Interviewer: The target is a bacterial YopX domain-containing protein: MNTIQYIKDWISNKESFSFFLPDGPQGRPFDKQYLIDGVIENQNGVTIKMSGGIEFEFEGEVQYRDEFCNLIVNGFSVLRYKVNGVVNSEYLEGEFCLNGF

The starting nanobody, numbered sequentially, is: EVQLQASGGGLVQPGGSLRLSCAASGIIFSDNQNSWYRQAPGKQREVVATINIFGKTAYQDSVEGRFTISRDMAKNTVYLQMNSLKPEDTAVYFCNAMVFDGRLYYYWGQGTQVTVSS

This is the structural model for those sequences.
């Protein structure tokens, strides 16, 4: 079972995205929609690159749930939210949600 | 306490129309994604339509062009307008709200029966 390939396939069928971070209650205000520029595999995890200089770096054995327009990612040891190359926040637990249409 | 109440089901002839409603309390629909699901006897529950906070919609292929999901923010209510109904649309229909607050939570309404028969 290739989790990274599943994530890539799920993204490829969608045109616009938003996201939720694990630090609710409003992990992100519902104020923008983004494009995804790429999904990069690395030795220790996966990075999702979005428009606007936004990146999500996941380390560890991530798991996913496909909830139609929501892709839930968890199981990561670290999730780094980066903006223009700078780590804005890190998460060691919880769920990340990618909303796509 | 979050509560969702679905209504509007019934018996209808093929080709007919129904409008399902899902009213909510304890949650603000405009801040959340909402979906309609259905479950026919002996089948798994399947998503039918989804609307996100930006008003973008997505539909299962079998209902696209016939069903329309919408919201009335003043009434905190989600609708499913079902047109050109077919016998294969017969199912119990459920609404939900997806809330993300540190993790994903789903809140489900009670189902409402839709029966399409000649």
């Amino acid at each position: 079972m290739n989790t990274i390939q599943y994530i890539k396939d799920w993204i490829s069928n969608k045109e616009s995205f938003s996201f939720f971070l694990p630090d609710g209650p409003q992990g992100r205000p519902f104020d923008k929609q983004y494009l995804i520029d790429g999904v990069i595999e690395n030795q220790n995890g996966v990075t999702i690159k979005m428009s606007g200089g936004i990146e999500f770096e996941f380390e560890g054995e991530v798991q996913y749930r496909d909830e139609f327009c929501n892709l839930i990612v968890n199981g990561f040891s670290v999730l780094r939210y980066k903006v223009n190359g700078v780590v804005n926040s890190e998460y060691l637990e919880g769920e990340f949600c990618l909303n796509g249409f | 306490e979050v509560q969702l109440q679905a209504s509007g089901g019934g018996l209808v002839q093929p080709g007919g129309s129904l409008r399902l409603s899902c009213a909510a309390s304890g949650i603000i629909f405009s801040d959340n994604q909402n979906s309609w699901y259905r479950q026919a006897p002996g089948k798994q529950r399947e998503v039918v339509a989804t609307i996100n906070i930006f008003g973008k919609t997505a539909y299962q292929d079998s209902v696209e062009g016939r069903f329309t999901i919408s919201r009335d923010m003043a009434k905190n209510t989600v609708y499913l307008q079902m047109n050109s109904l077919k016998p294969e649309d017969t199912a119990v229909y459920f609404c939900n709200a997806m809330v993300f607050d540190g993790r994903l939570y789903y809140y489900w309404g009670q189902g409402t029966q839709v029966t399409v028969s000649s």

Designer: All structures and outcomes here are computed, and none is measured.

Interviewer: Is binding better after the nanobody edits Lys56→Phe and Phe100→Leu?

Designer: No, it's predicted to be worse. Originally, Lys56 in CDR2 lies against target Phe101, and Phe100 in CDR3 against target Phe20, Glu95, Phe96 and Cys97. Leucine may cover that patch poorly, but the variant has no reliable placement, so its contacts can't tell us.

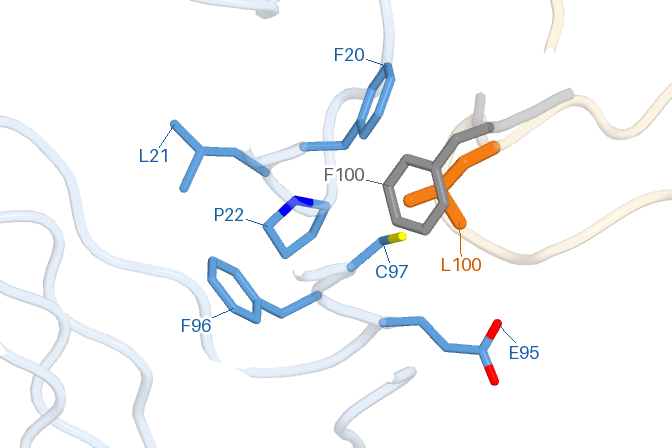
Phe100→Leu near target Phe20, Glu95, Phe96 and Cys97, with the old side chain gray, the new one orange and target residues blue. Throughout, dashed lines are the polar contacts of just the one model drawn; the description keeps to bonds found in a majority of the models.

Interviewer: Does binding survive Phe100→Trp and Leu104→Ala intact?

Designer: Yes, and it's predicted to improve greatly, making this the current lead. Tryptophan keeps phenylalanine's contacts and adds target Leu21, hydrogen-bonding to its backbone, which the indole NH permits. Ala104, also in CDR3, only grazes the target, giving up leucine's packing on target Glu67 and Ile72. Two backbone bonds to target Glu95 go too. Either edit could drive the gain.

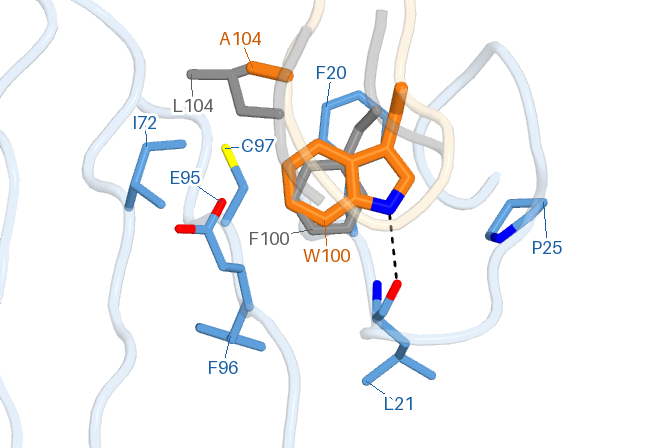
Phe100→Trp and Leu104→Ala with target Phe20, Leu21, Ile72 and Glu95.

Interviewer: If we make Ile53→Lys and Tyr106→Gln, do we lose affinity?

Designer: Yes, predicted affinity falls. CDR2 position 53 shifts from target Pro29 to Phe30. In CDR3, Gln106 keeps tyrosine's hydrogen bond to target Glu67 but loses the packing, and binder Met98 leaves target Phe20. The lost nonpolar contact may be the cost.

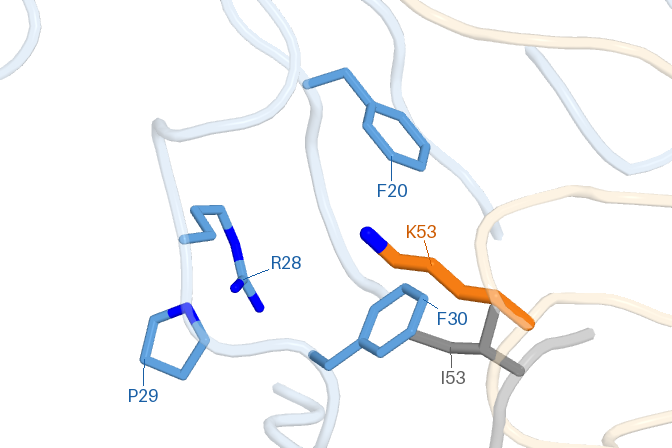
Ile53→Lys near target Pro29 and Phe30.

Interviewer: Do Trp100→Tyr and Gly102→Tyr make this binder stickier?

Designer: No, far less sticky, by prediction, and no dependable arrangement emerges. Trp100 is well seated in the current lead, while Gly102 skims target Pro22 and Glu95. A bulky ring replacing glycine might crowd CDR3, though that is conjecture.

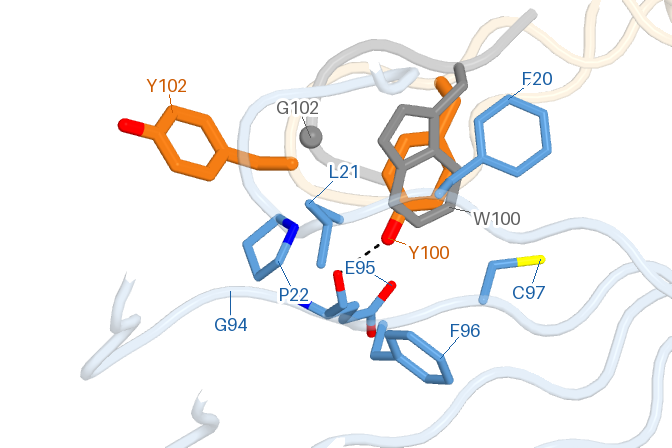
Trp100→Tyr and Gly102→Tyr near target Phe20, Leu21, Pro22 and Glu95.

Interviewer: Do Phe54→Gln and Gly102→Asn compromise recognition of the target?

Designer: Yes, modelled recognition suffers. Phe54 in CDR2 rests on target Asp31, Lys32 and Gln33. Glutamine still touches Asp31 and hydrogen-bonds to target Ser18, Gln33 and the Phe30 backbone. Asn102 makes backbone bonds with target Pro22 and Glu95, while Trp100 trades packing on target Leu21 for Ile72. New hydrogen bonds must repay the cost of shedding water, and perhaps these don't.

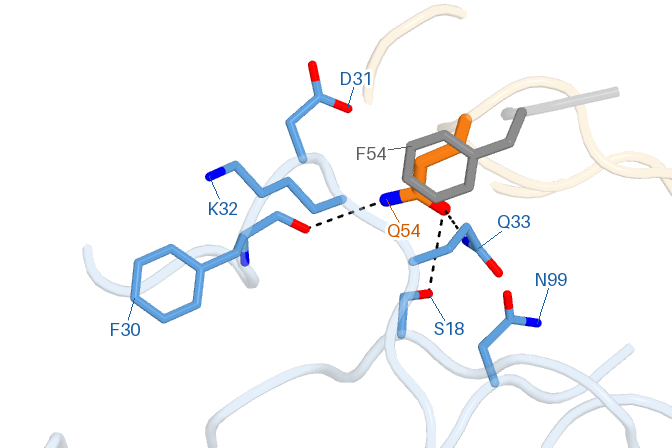
Phe54→Gln with target Ser18, Phe30, Asp31 and Gln33.

Interviewer: Would the variant with Phe54→Ser and Tyr59→Trp bind less well than the current lead?

Designer: No, it's expected to bind about as well. Serine contacts only target Gln33, with a hydrogen bond, and CDR2 position 59 still just brushes target Phe68. Binder Met98 and Trp100 each lose some packing. Apparently position 54 can manage without a ring.

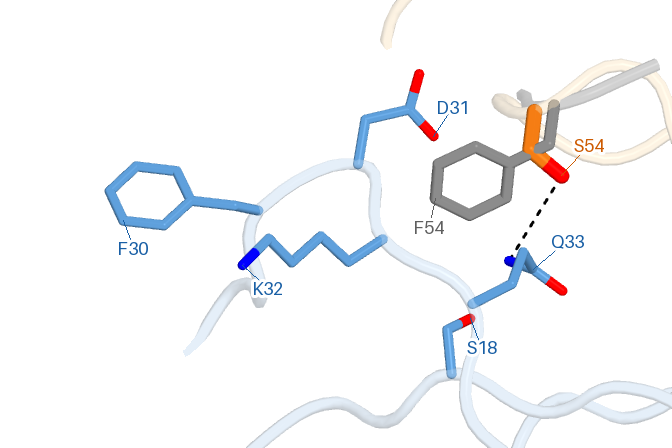
Phe54→Ser near target Asp31, Lys32 and Gln33.

Interviewer: Is binding better after Asn32→His and Trp100→Phe, or not?

Designer: Not better; the prediction is essentially unchanged. His32 in CDR1 grazes target Gly27, where asparagine had no steady contact. Phe100 loses target Leu21 but makes a backbone bond with Gly27, and binder Gly102 and Ala104 gain backbone bonds, including to target Glu95. These may compensate, so tryptophan alone needn't explain the earlier gain.

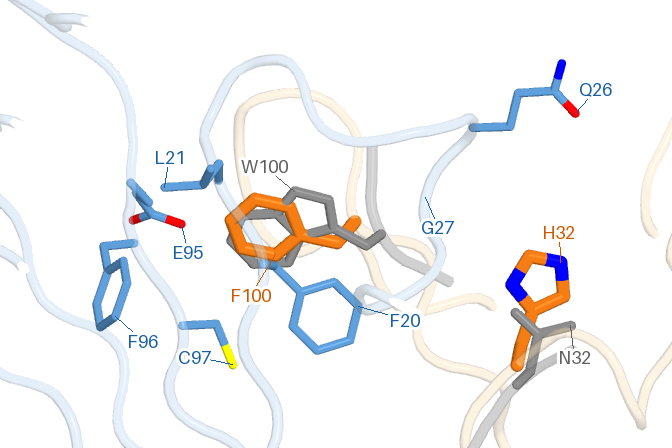
Trp100→Phe and Asn32→His with target Phe20, Leu21, Gly27 and Glu95.

Interviewer: Does binding survive Tyr59→Phe and Met98→Phe intact?

Designer: Yes, and it improves in the prediction, so this becomes the current lead. Phe98 in CDR3 keeps methionine's contact with target Phe20 and reaches target Asn70. Binder Tyr106 gains a hydrogen bond to Asn70, although binder Asn52 loses one to target Asn99. Position 59 remains peripheral, so the rigid ring at 98 seems the likelier contributor.

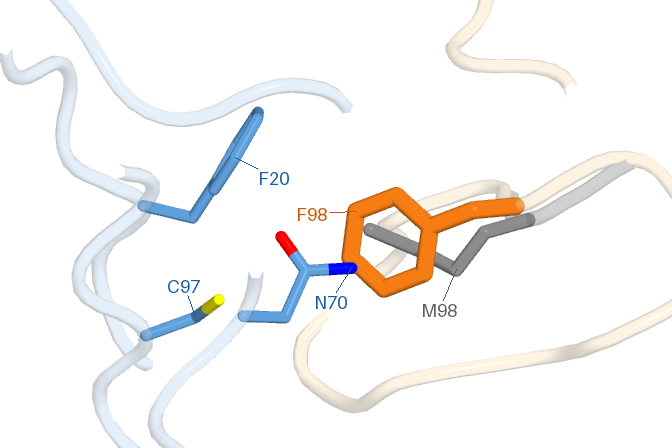
Met98→Phe with target Phe20, Asn70 and Cys97.

Interviewer: If we make Phe54→Pro and Ala58→Leu, do we lose affinity?

Designer: Yes, computed affinity drops. Proline keeps target Asp31 and Gln33 but loses Lys32. Leu58 in CDR2 touches target Phe68 and Phe101 as alanine does. Binder Lys56 picks up target Ser16, while binder Thr50 loses Phe68. Leucine may crowd its neighbour, or proline may strain the loop.

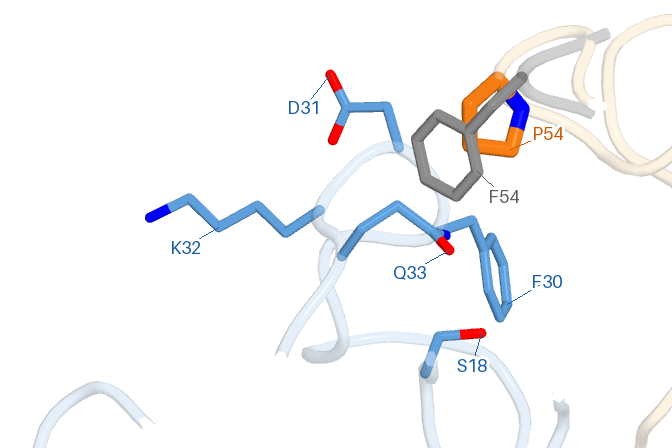
Phe54→Pro near target Asp31, Lys32 and Gln33.

Interviewer: Do Phe54→Thr and Phe98→Tyr make the binder stickier?

Designer: No, it's predicted to be much less sticky, with no trustworthy docking to inspect. Since serine is tolerated at 54, I suspect the hydroxyl added at 98, where phenylalanine meets target Phe20 and Asn70.

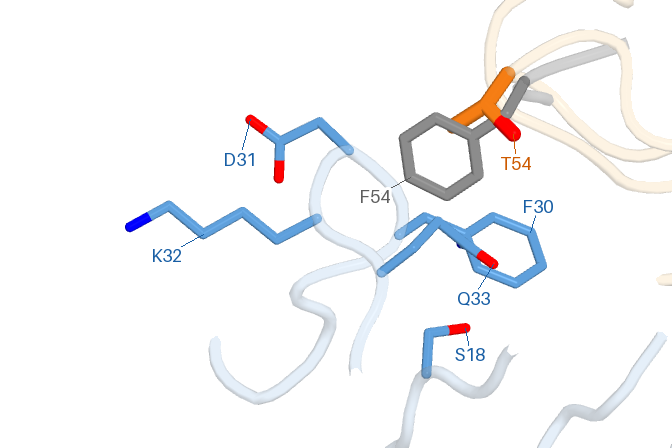
Phe54→Thr near target Asp31, Lys32 and Gln33.

Interviewer: Do Asp31→Asn and Phe98→Ile compromise recognition?

Designer: Yes, severely, in the prediction. Asn31 in CDR1 gains only a glancing contact with target Arg28, and binder Arg103 settles against target Glu95. Ile98 loses target Phe20 and scarcely reaches Asn70, whose bond to binder Tyr106 disappears. A short, branched side chain probably can't span this site.

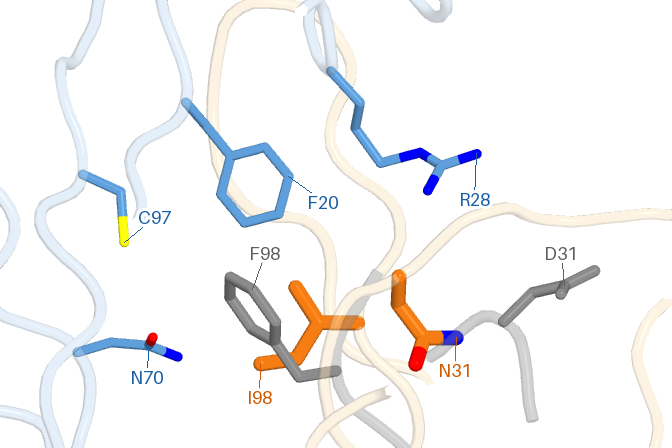
Phe98→Ile and Asp31→Asn with target Phe20, Arg28 and Asn70.

Interviewer: Would Thr57→Val with Ala104→His bind less well than the current lead?

Designer: Yes, less well, as modelled. Position 57 in CDR2 stays at the edge of target Phe101. Histidine makes more contact than alanine, leaning on target Ile72 and hydrogen-bonding to Glu95, yet binder Tyr106 loses its bond to target Asn70. Bulk at 104 may disturb the neighbouring contacts.

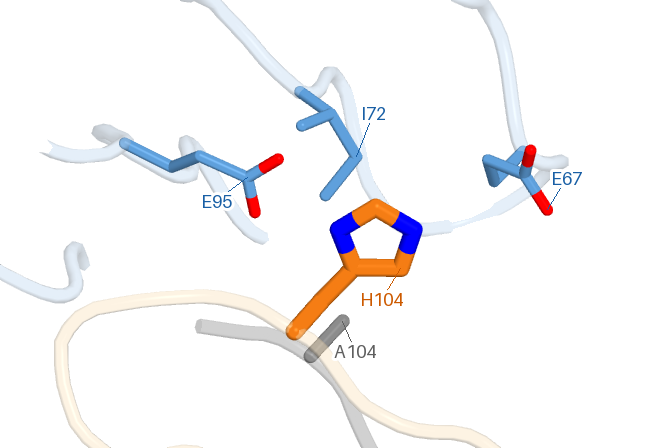
Ala104→His with target Glu67, Ile72 and Glu95.

Interviewer: Is binding better after Thr57→Arg and Arg103→Lys?

Designer: Not better; predicted binding is about the same. Before and after, position 57 only skims target Phe101, and CDR3 position 103 only skims target Glu95, keeping its positive charge. Such marginal contacts presumably leave room for variation.

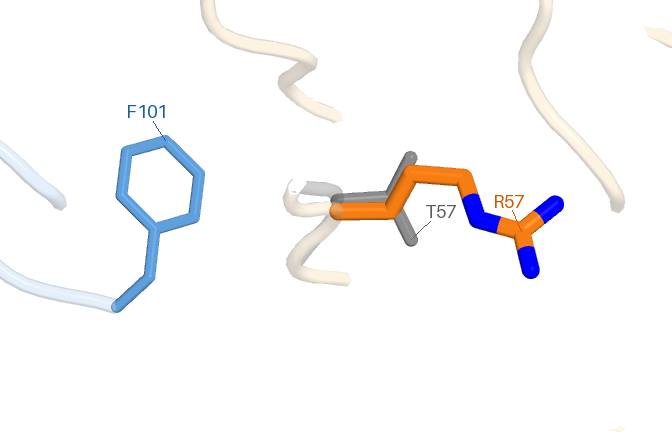
Thr57→Arg beside target Phe101.

Interviewer: Does binding survive Gln33→Ala and Gly102→Tyr intact?

Designer: No, it's predicted to weaken sharply. The binder's Gln33, in CDR1, hydrogen-bonds to target Asn99, and alanine can't. Tyr102 lies against target Asp23 and Pro25, more contact than glycine makes. Both variants carrying Tyr102 fare very poorly, but the lost bond could matter too.

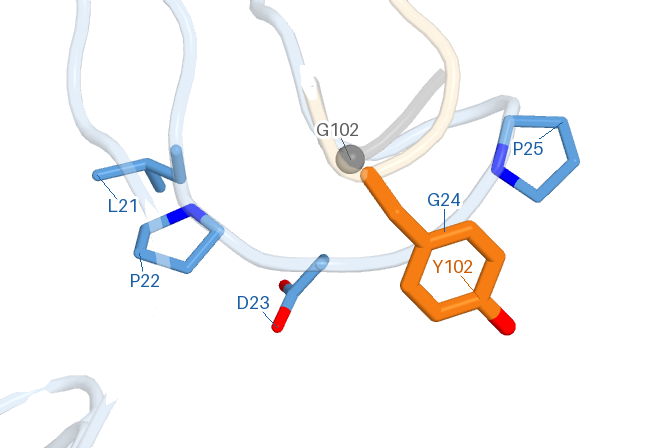
Gly102→Tyr near target Pro22, Asp23 and Pro25.

Interviewer: If we make Phe59→Ile and Phe98→Tyr, do we lose affinity?

Designer: Yes, predicted affinity falls steeply. Position 59 still hardly meets target Phe68. Tyr98 keeps target Asn70 but loses Phe20, and binder Tyr106 again loses its Asn70 bond. With both Tyr98 variants doing so badly, I infer that the hydroxyl fits poorly here.

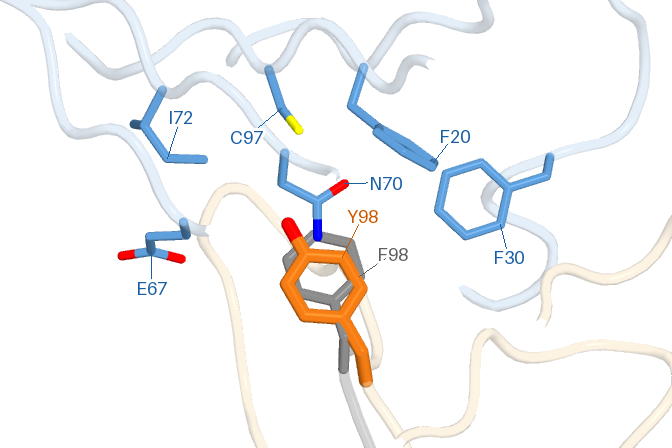
Phe98→Tyr with target Phe20, Asn70 and Ile72.

Interviewer: Do Lys56→Leu and Tyr105→Val make the binder stickier?

Designer: Yes, stickier by prediction, and this becomes the current lead. Leucine touches target Gln33 and Phe101 as lysine does, perhaps suiting the ring better without a charge. Position 105 in CDR3 has no steady contact either way. Binder Trp100 gains target Gly24 and binder Phe54 loses target Lys32. The contacts don't single out a cause.

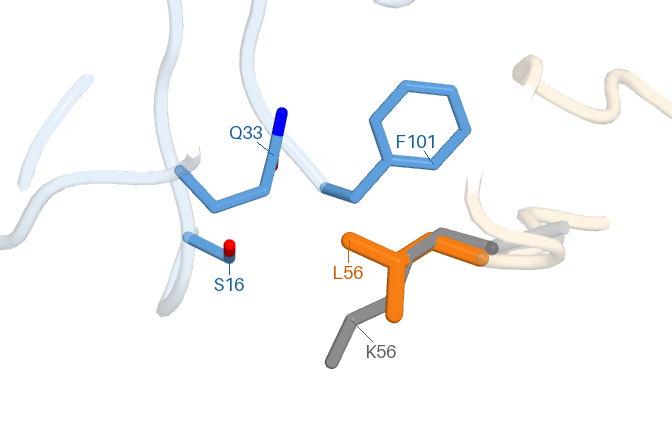
Lys56→Leu with target Ser16, Gln33 and Phe101.

Interviewer: Do Ser30→Ile and Asn32→His compromise recognition?

Designer: No, predicted recognition is essentially unaffected. CDR1 position 30 stays clear of the target. Asn32 touches target Phe20 in the current lead and histidine doesn't, so that contact seems dispensable.

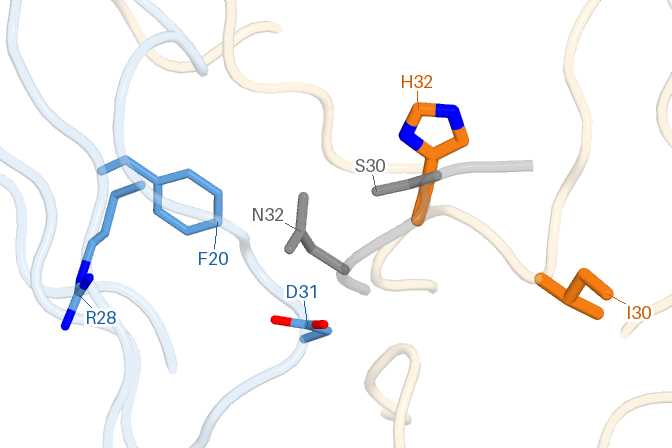
Asn32→His and Ser30→Ile near target Phe20, Arg28 and Asp31.

Interviewer: Would Asn32→Arg with Ala58→Gly bind less well than the current lead?

Designer: Yes, it's expected to bind less well. Arg32 leaves target Phe20 and brushes Gly27 and Arg28, a like charge. Gly58 loses most of alanine's contact with target Phe68 and Phe101, though binder Phe54 regains target Lys32. The missing methyl group is a plausible cause, as is charge repulsion.

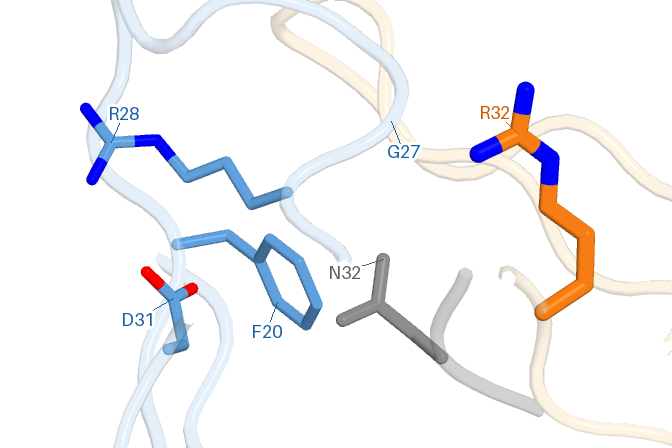
Asn32→Arg near target Phe20, Gly27 and Arg28.

Interviewer: Is binding better after Ser30→Ile and Val99→Glu?

Designer: Not better; it's predicted to stay about level. Neither position 30 nor CDR3 position 99 holds a steady target contact, before or after. Binder Tyr106 loses its bond to target Asn70, so that loss alone is unlikely to explain the earlier declines.

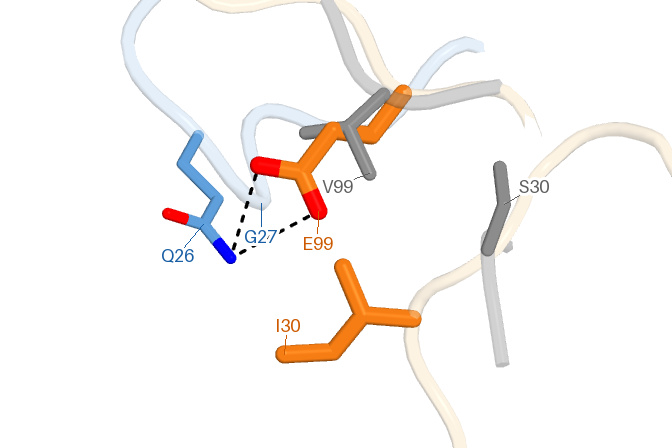
Val99→Glu and Ser30→Ile with target Gln26 and Gly27.

Interviewer: Which design comes out best?

Designer: The current lead, carrying Lys56→Leu, Tyr59→Phe, Met98→Phe, Phe100→Trp, Leu104→Ala and Tyr105→Val. It's predicted to bind far better than the start, with a confidently modelled interface.

Its sequence is: EVQLQASGGGLVQPGGSLRLSCAASGIIFSDNQNSWYRQAPGKQREVVATINIFGLTAFQDSVEGRFTISRDMAKNTVYLQMNSLKPEDTAVYFCNAFVWDGRAVYYWGQGTQVTVSS

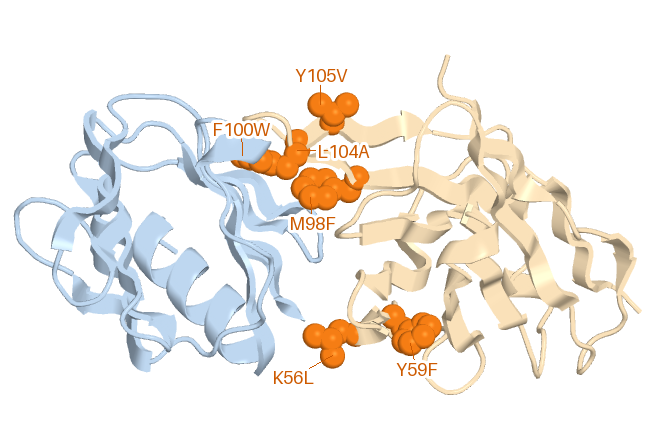
The final complex, with the target pale blue, the binder pale orange and side chains that differ from the start as orange spheres.

Interviewer: What does this target want from a binder?

Designer: The predictions favor aromatic cover from CDR3: phenylalanine at 98 against target Phe20 and Asn70, and tryptophan or phenylalanine at 100 across target Phe20, Glu95, Phe96 and Cys97. Nearby, they favor small residues, Gly102 and Ala104, and keeping Tyr106 on target Glu67.

Around target Phe68 and Phe101, they favor the modest, uncharged side chains of binder Val47, Thr50, Asn52, Leu56 and Ala58. Binder Gln33 supplies a hydrogen bond to target Asn99, and position 54 accepts phenylalanine or serine. Binder positions 30, 57, 99 and 103 tolerate some change.

They disfavor tyrosine or isoleucine at 98, tyrosine at 102, and either enlarging or removing the side chain at 58. Because the edits come in pairs, each of these preferences is an inference.